# Side-chain chemistry of a minibinder against a Pseudomonas CdiI protein

This site on a CdiI immunity protein domain-containing protein from Pseudomonas mixes acidic and polar groups with small nonpolar patches, spread over helices and loops. A binder has to fit that uneven surface and compensate the polar groups it takes away from water. All structures and binding outcomes here come from computation, not measurement.

Target sequence: MNMKNYSILGQLLGCYFHQDWPEEFSDSSEVIHEIINSEPHDKLLAGVDELDQLLALKLSEEACREIMIAKIGCFFEPESEGLTYADWLLRVRVAFLEH

Starting 85-residue minibinder: MEVLIQLPKGQYKPLRKVHKGIIEEFSKRGIAIPQHMRRVNNILIISFDNEEEKELILEVIDRVAKRLFGKKGAEEFMKYVRVVQ

The predicted pose of the binder on its target:
Amino acid sequence: MNMKNYSILGQLLGCYFHQDWPEEFSDSSEVIHEIINSEPHDKLLAGVDELDQLLALKLSEEACREIMIAKIGCFFEPESEGLTYADWLLRVRVAFLEH
Amino acid sequence: MEVLIQLPKGQYKPLRKVHKGIIEEFSKRGIAIPQHMRRVNNILIISFDNEEEKELILEVIDRVAKRLFGKKGAEEFMKYVRVVQ
């Protein structure tokens, strides 16, 4: 069984949206801004590739949450900002491409 | 059973660099990323289930620290690394 490896998203999202991320940042938009300003362009593009792989799975919200927390280490809850994971991940994808 | 990396409060950016480096190093080795890597404020927590995993984690931390901070910097950095069993 091939294990899906989301190591780029772990670096781009997991290392910023850690369990206590609200102690560093005010909201998810501030975190995304910091990621874009701190990470090289080629890593952001590699992140888009992994986002596309994840989104292509067409996961339920609960399955997506499980991957985000357990495999990526991203503790942001999109519901706290009125979003689903699918919607939020699409917004992250756009943000990484438009910088 | 955990390896803890606890830096002084407010050192979020150095801890983030180490966190990223560990993920990158595991990926380069083709090792499944531990699902129990967590960060709580100034503490990075890496869970392990056995002695072999513990030694691997410590080796990776040391390698990442040397890459980021040099040999002397890594020696100082490793003073913040603790094993909780």

The binder's first helix lies against target S7, G10, Q11, C15 and Y16, with acidic E24 and E39 within reach. Its second strand and the following loop meet the target loop at H18, Q19 and D20. Every substitution is in the binder, and each design is compared with the baseline, the best design up to that point.

## 1. R39S

Binder R39, in strand 2, forms a salt bridge with target E24, rests against H18, hydrogen-bonds to the C15 backbone and pairs backbone to backbone with Q19. Serine brings a large predicted loss, and the binder can no longer be placed reliably. Serine probably lacks the reach and charge to replace arginine.

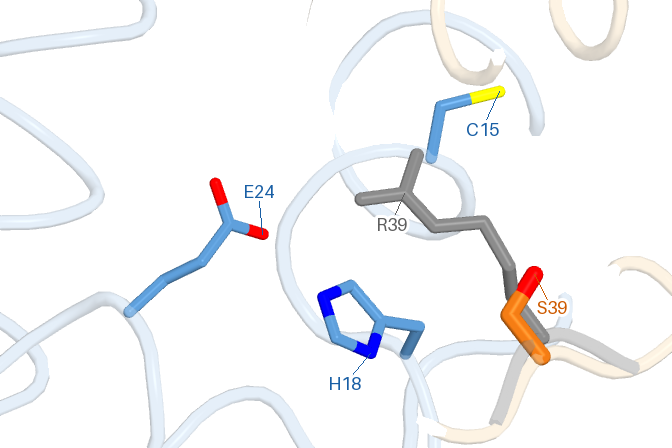
R39S laid onto the earlier pose, with the old side chain gray, the new one orange, and target C15, H18 and E24 blue. In every panel, a dashed line is a polar contact in that particular model; the text counts only contacts that most of the models share.

## 2. Y12F

Binder Y12, in helix 1, leans on target E24. Phenylalanine is predicted to be neutral, so the baseline stays. The new ring contacts target E23 and E24, suggesting that the tyrosine hydroxyl adds little.

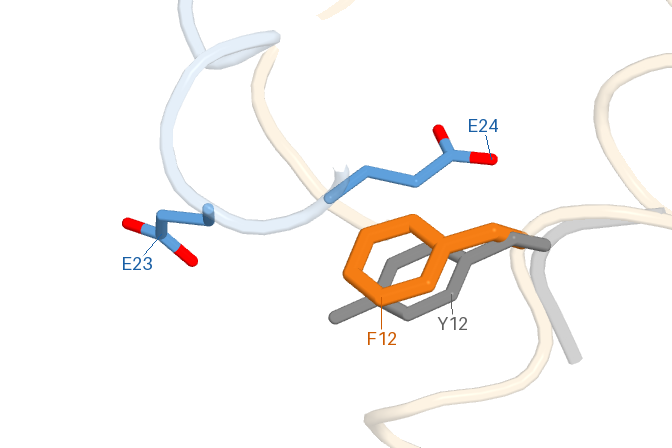
Y12F beside target E23 and E24.

## 3. Y12W, R16L and Q35S

Binder R16, in helix 1, pairs its charge with target E24, hydrogen-bonds to the C15 backbone and lies against C15 and Y16. Binder Y12 also meets target E24, while loop residue Q35 grazes target A70. Predicted binding is much weaker, with no dependable bound arrangement. Losing arginine's polar contacts is a plausible cause, though the substitutions cannot be separated.

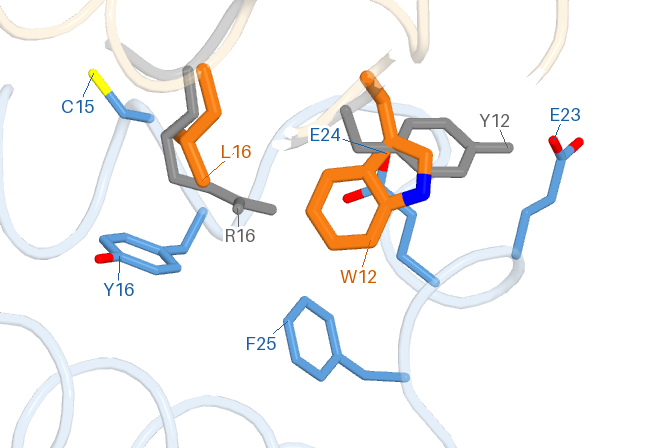
R16L and Y12W with target C15, Y16, E23, E24 and F25.

## 4. R16H, R39I and V40L

This design replaces both arginines that engage target C15 and E24, along with strand residue V40, which brushes target Q19 and D20. It is predicted to weaken binding greatly, and its placement is uncertain. Neither histidine nor isoleucine offers a long, reliably charged side chain, which may leave target E24 without a partner.

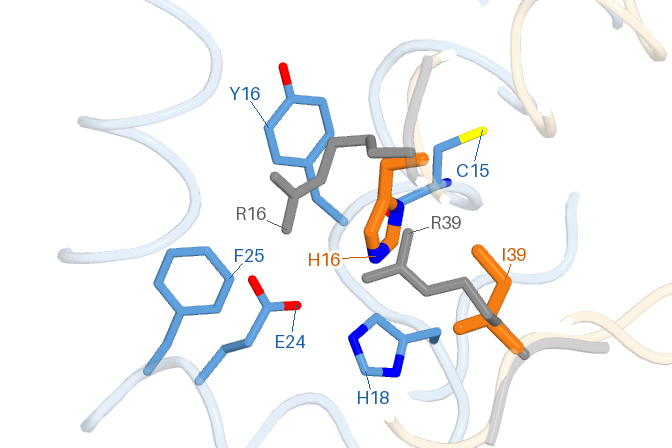
R16H and R39I laid onto the earlier pose, near target C15, Y16, H18 and E24.

## 5. R16L, E24I and V40M

Binder R16 engages target C15, Y16 and E24. The binder's own E24, in helix 1, only skims target Q11, as binder V40 skims target Q19 and D20. The combination is predicted to be strongly deleterious and yields no trustworthy complex. Suspicion falls on R16L, which removes the most involved side chain, but it is not isolated.

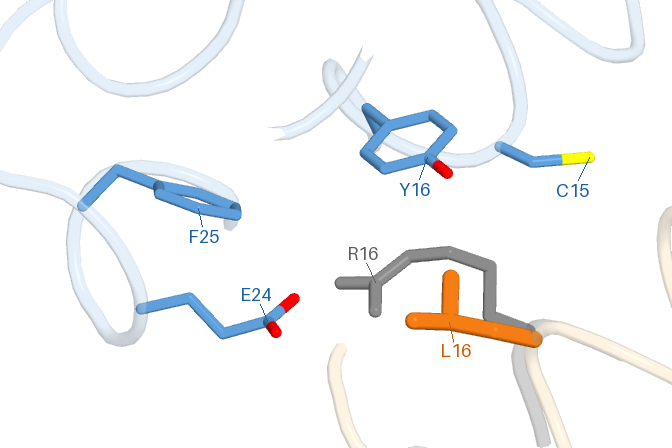
R16L laid onto the earlier pose, near target C15, Y16, E24 and F25.

## 6. R16W

Here only binder R16 changes, at its contact with target C15, Y16 and E24. The predicted loss is large, and no convincing pose emerges. A broad aromatic surface apparently cannot stand in for a flexible chain ending in a charged hydrogen-bond donor.

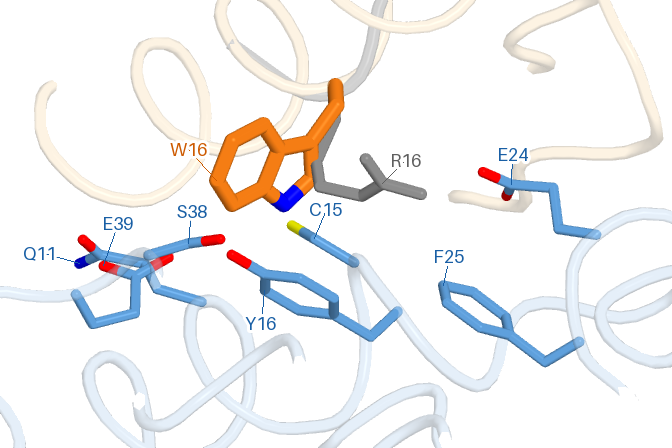
R16W laid onto the earlier pose, among target residues including C15, Y16, E24 and E39.

## 7. R16Y, H19W and I33K

Binder H19 lies on target C15, a helical turn from binder R16 and its salt bridge to target E24. In a binder loop, I33 makes no lasting contact. Together the substitutions are predicted to diminish binding sharply, leaving the bound position unresolved. Arginine loss may suffice, although the larger rings could also crowd target C15. The starting design remains the baseline.

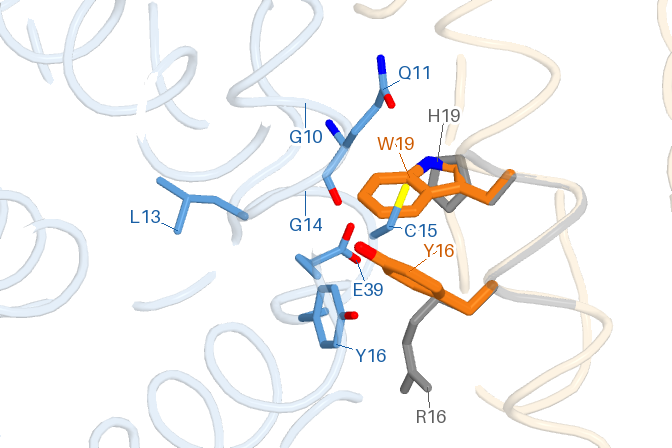
R16Y and H19W laid onto the earlier pose, near target Q11, G14, C15 and Y16.

## 8. K20Q

Binder K20, in helix 1, lies across target Q11 and C15 and forms a salt bridge with E39. Glutamine gives a large predicted gain and joins the baseline.

Binder Q20 keeps the packing and hydrogen-bonds to both the target Q11 backbone and E39. Its neutral amide can bridge these acceptors and is probably cheaper to bury than lysine's charge. Elsewhere, binder R39 gains a hydrogen bond from its backbone to target Q19 and loses the one to the C15 backbone.

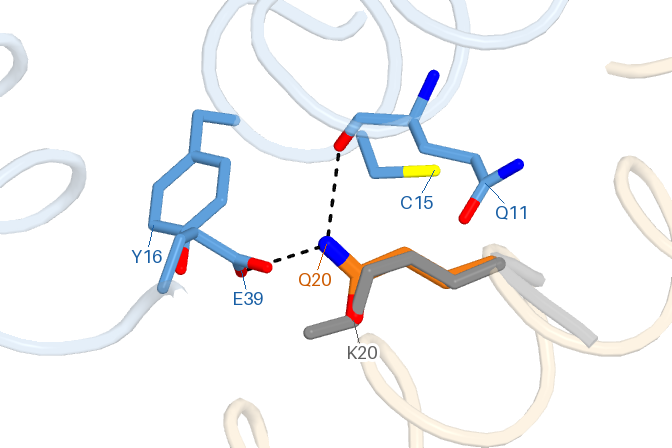
K20Q with target Q11, C15, Y16 and E39.

## 9. E24A

Binder E24 has only a glancing contact with target Q11. With alanine, predicted binding is weaker, so glutamate stays. The alanine grazes target S7 and Q11, and these marginal contacts do not explain the loss.

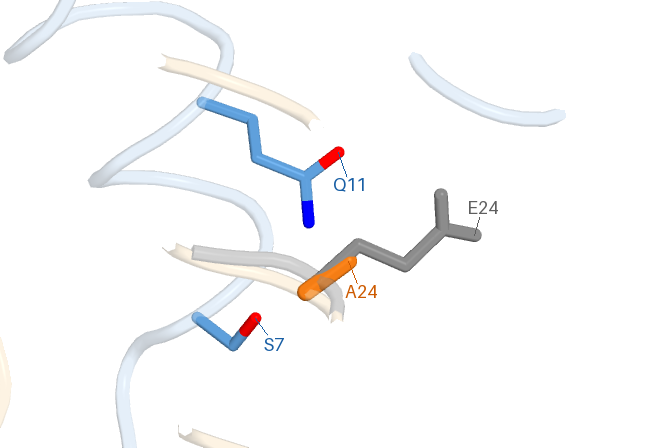
Binder E24A near target S7 and Q11.

## 10. Q20I, A32M and I33Q

Binder Q20 links target Q11 and E39, whereas binder loop residues A32 and I33 have no persistent partners. This set is predicted to weaken binding and is not kept. Binder I20 still rests on target Q11 and C15 but loses the hydrogen bonds, and M32 just reaches target N5. Binder I23 loses its contact with target S7, and R39 its backbone hydrogen bond to target Q19, while N41 gains a hydrogen bond to target E23. The missing amide is a likely contributor, though the loop substitutions may share responsibility.

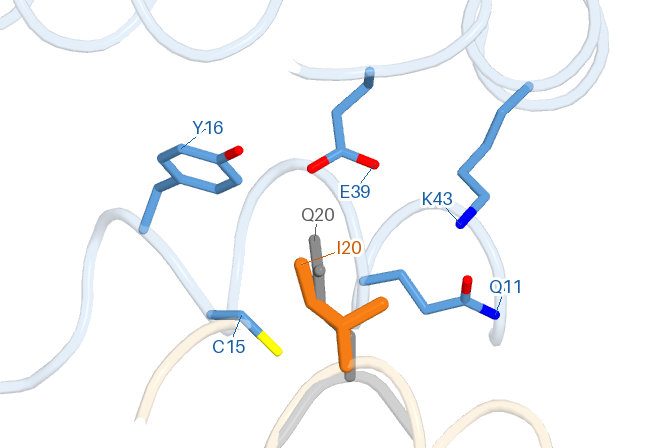
Q20I with target Q11, C15, Y16, E39 and K43.

## 11. I33K, Q35M and R39E

In this baseline, binder R39 lies against target H18 and bonds through its backbone to Q19. Binder Q35 brushes target A70, and I33 has no regular contact. The result is a large predicted loss, without a reliable pose. Charge reversal near target E24 could be repulsive, but R39E is not tested alone.

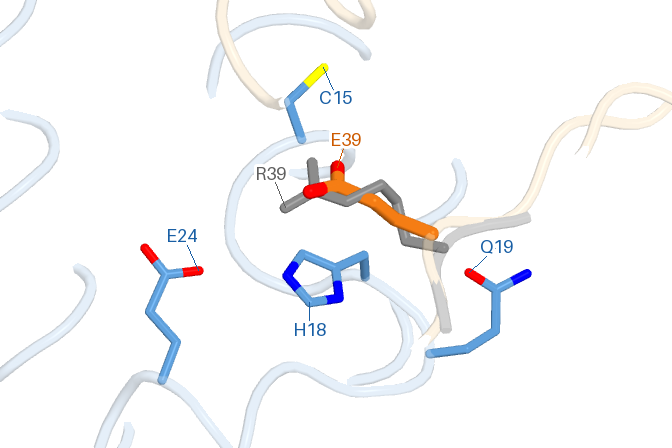
R39E laid onto the earlier pose, near target C15, H18, Q19 and E24.

## 12. Y12K, P34I and N42G

Binder Y12 contacts target E24, while binder loop residues P34 and N42 have no sustained contact. The design is predicted to boost binding greatly and becomes the baseline, with all three substitutions carried forward.

Binder I34 now nestles against target K71 and I72. Binder K12 still rests on target E24, G42 stays unengaged, and I23 loses its contact with target G10. The added nonpolar packing at position 34 is an attractive explanation, but lysine's charge or glycine's backbone freedom could also help.

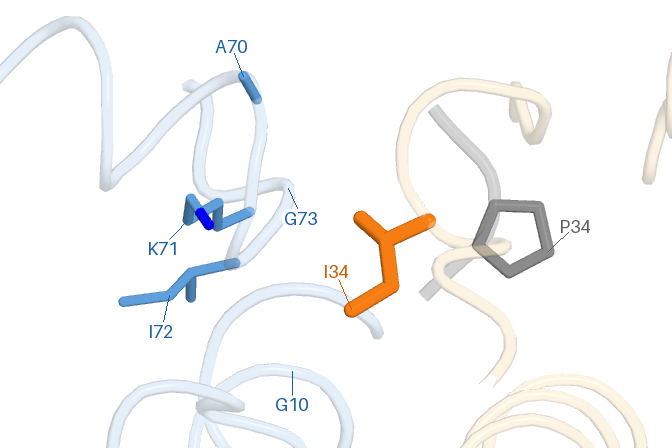
P34I with target G10, A70, K71, I72 and G73.

## 13. I23S, R38V and R39K

Binder I23, in helix 1, touches target Q11, and R38, in strand 2, touches target Q19. Binder R39 contacts target H18 and Q19 and, in this baseline, forms a salt bridge with E24. Predicted binding is far weaker, and the complex is poorly defined. Lysine keeps the charge without arginine's hydrogen-bonding geometry, but lost packing at positions 23 and 38 could equally be responsible.

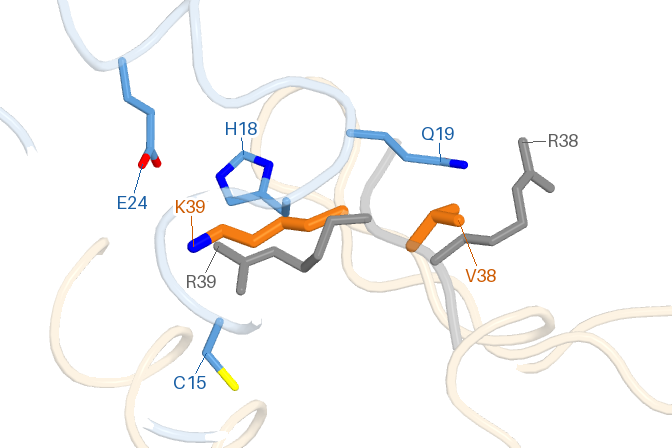
R39K and R38V with target C15, H18, Q19 and E24.

## 14. H19R, I23V and Q35L

Binder H19 and I23 sit against target C15 and Q11 respectively, and binder Q35 grazes target A70. These substitutions are predicted to be strongly deleterious, with no credible bound pose. A longer, charged residue at 19 and a shorter one at 23 may spoil the fit between the helices, though their separate effects are unknown.

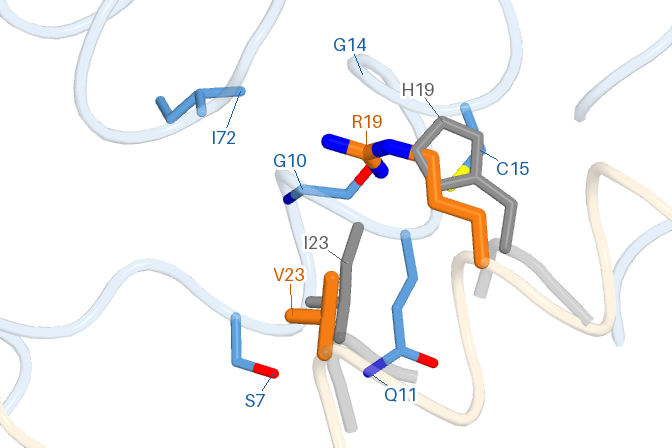
H19R and I23V laid onto the earlier pose, near target G10, Q11, G14 and C15.

## 15. Q35H

Binder Q35 sits at the interface rim, just reaching target A70. Histidine leaves predicted binding about the same and is not adopted. It makes the same faint contact, suggesting that this side chain contributes little.

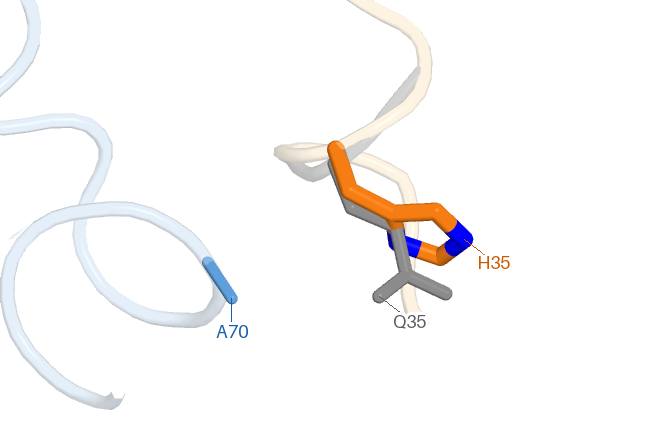
Q35H beside target A70.

## 16. K79E

Binder K79, in helix 3, has no consistent contact with the target. Reversing its charge is predicted to be neutral, and the baseline stands. Glutamate also finds no partner, probably being too distant for the site's acids to matter.

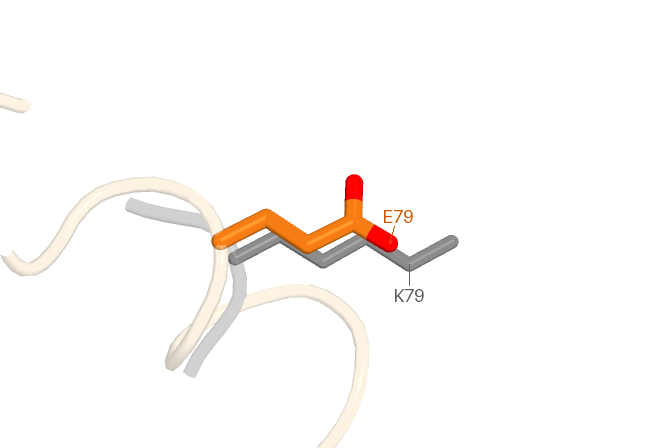
K79E, with no target residue close enough to draw.

## 17. K12S

Binder K12 lies against target E24. Serine produces no appreciable predicted change, so lysine stays. The shorter side chain hardly reaches target E24, implying that this contact is dispensable and that the predicted gain in design 12 does not depend on lysine's charge.

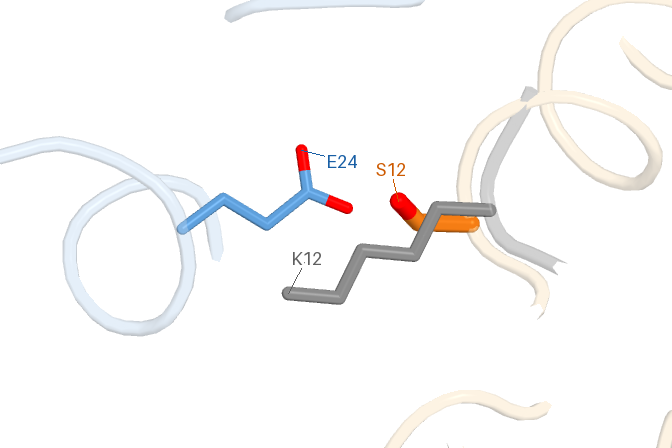
K12S beside target E24.

## What the predictions favor

The best design is design 12, which carries Y12K, K20Q, P34I and N42G. Its interface is confidently modelled, and its predicted binding is much stronger than that of the start.

Final sequence: MEVLIQLPKGQKKPLRKVHQGIIEEFSKRGIAIIQHMRRVNGILIISFDNEEEKELILEVIDRVAKRLFGKKGAEEFMKYVRVVQ

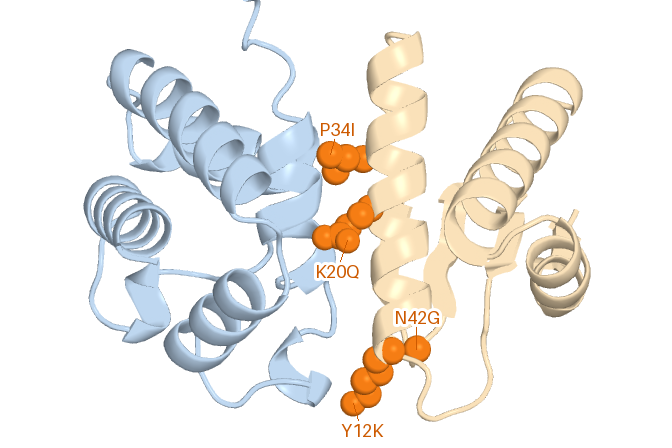
The final complex, with the target pale blue, the binder pale orange and side chains that differ from the start as orange spheres.

The predictions favor arginines at binder positions 16 and 39, both pairing with target E24 while lying along the target stretch from C15 to Q19. Every design replacing either shows a large predicted loss, including the single substitutions R16W and R39S. At position 20 they favor glutamine, whose amide links the target Q11 backbone to E39. Isoleucine at 34 adds packing against target K71 and I72, although its predicted benefit is seen only alongside Y12K and N42G.

Binder H19, I23 and R38 supply close packing that appears worth keeping, on the evidence of combined substitutions, and the N41 backbone bonds to target D20. Glutamate is favored over alanine at binder position 24 for unclear reasons. Positions 12, 35 and 79 tolerate the single substitutions tried. Above all, the predictions argue against trading the central charged and hydrogen-bonding side chains for small, aliphatic or aromatic ones.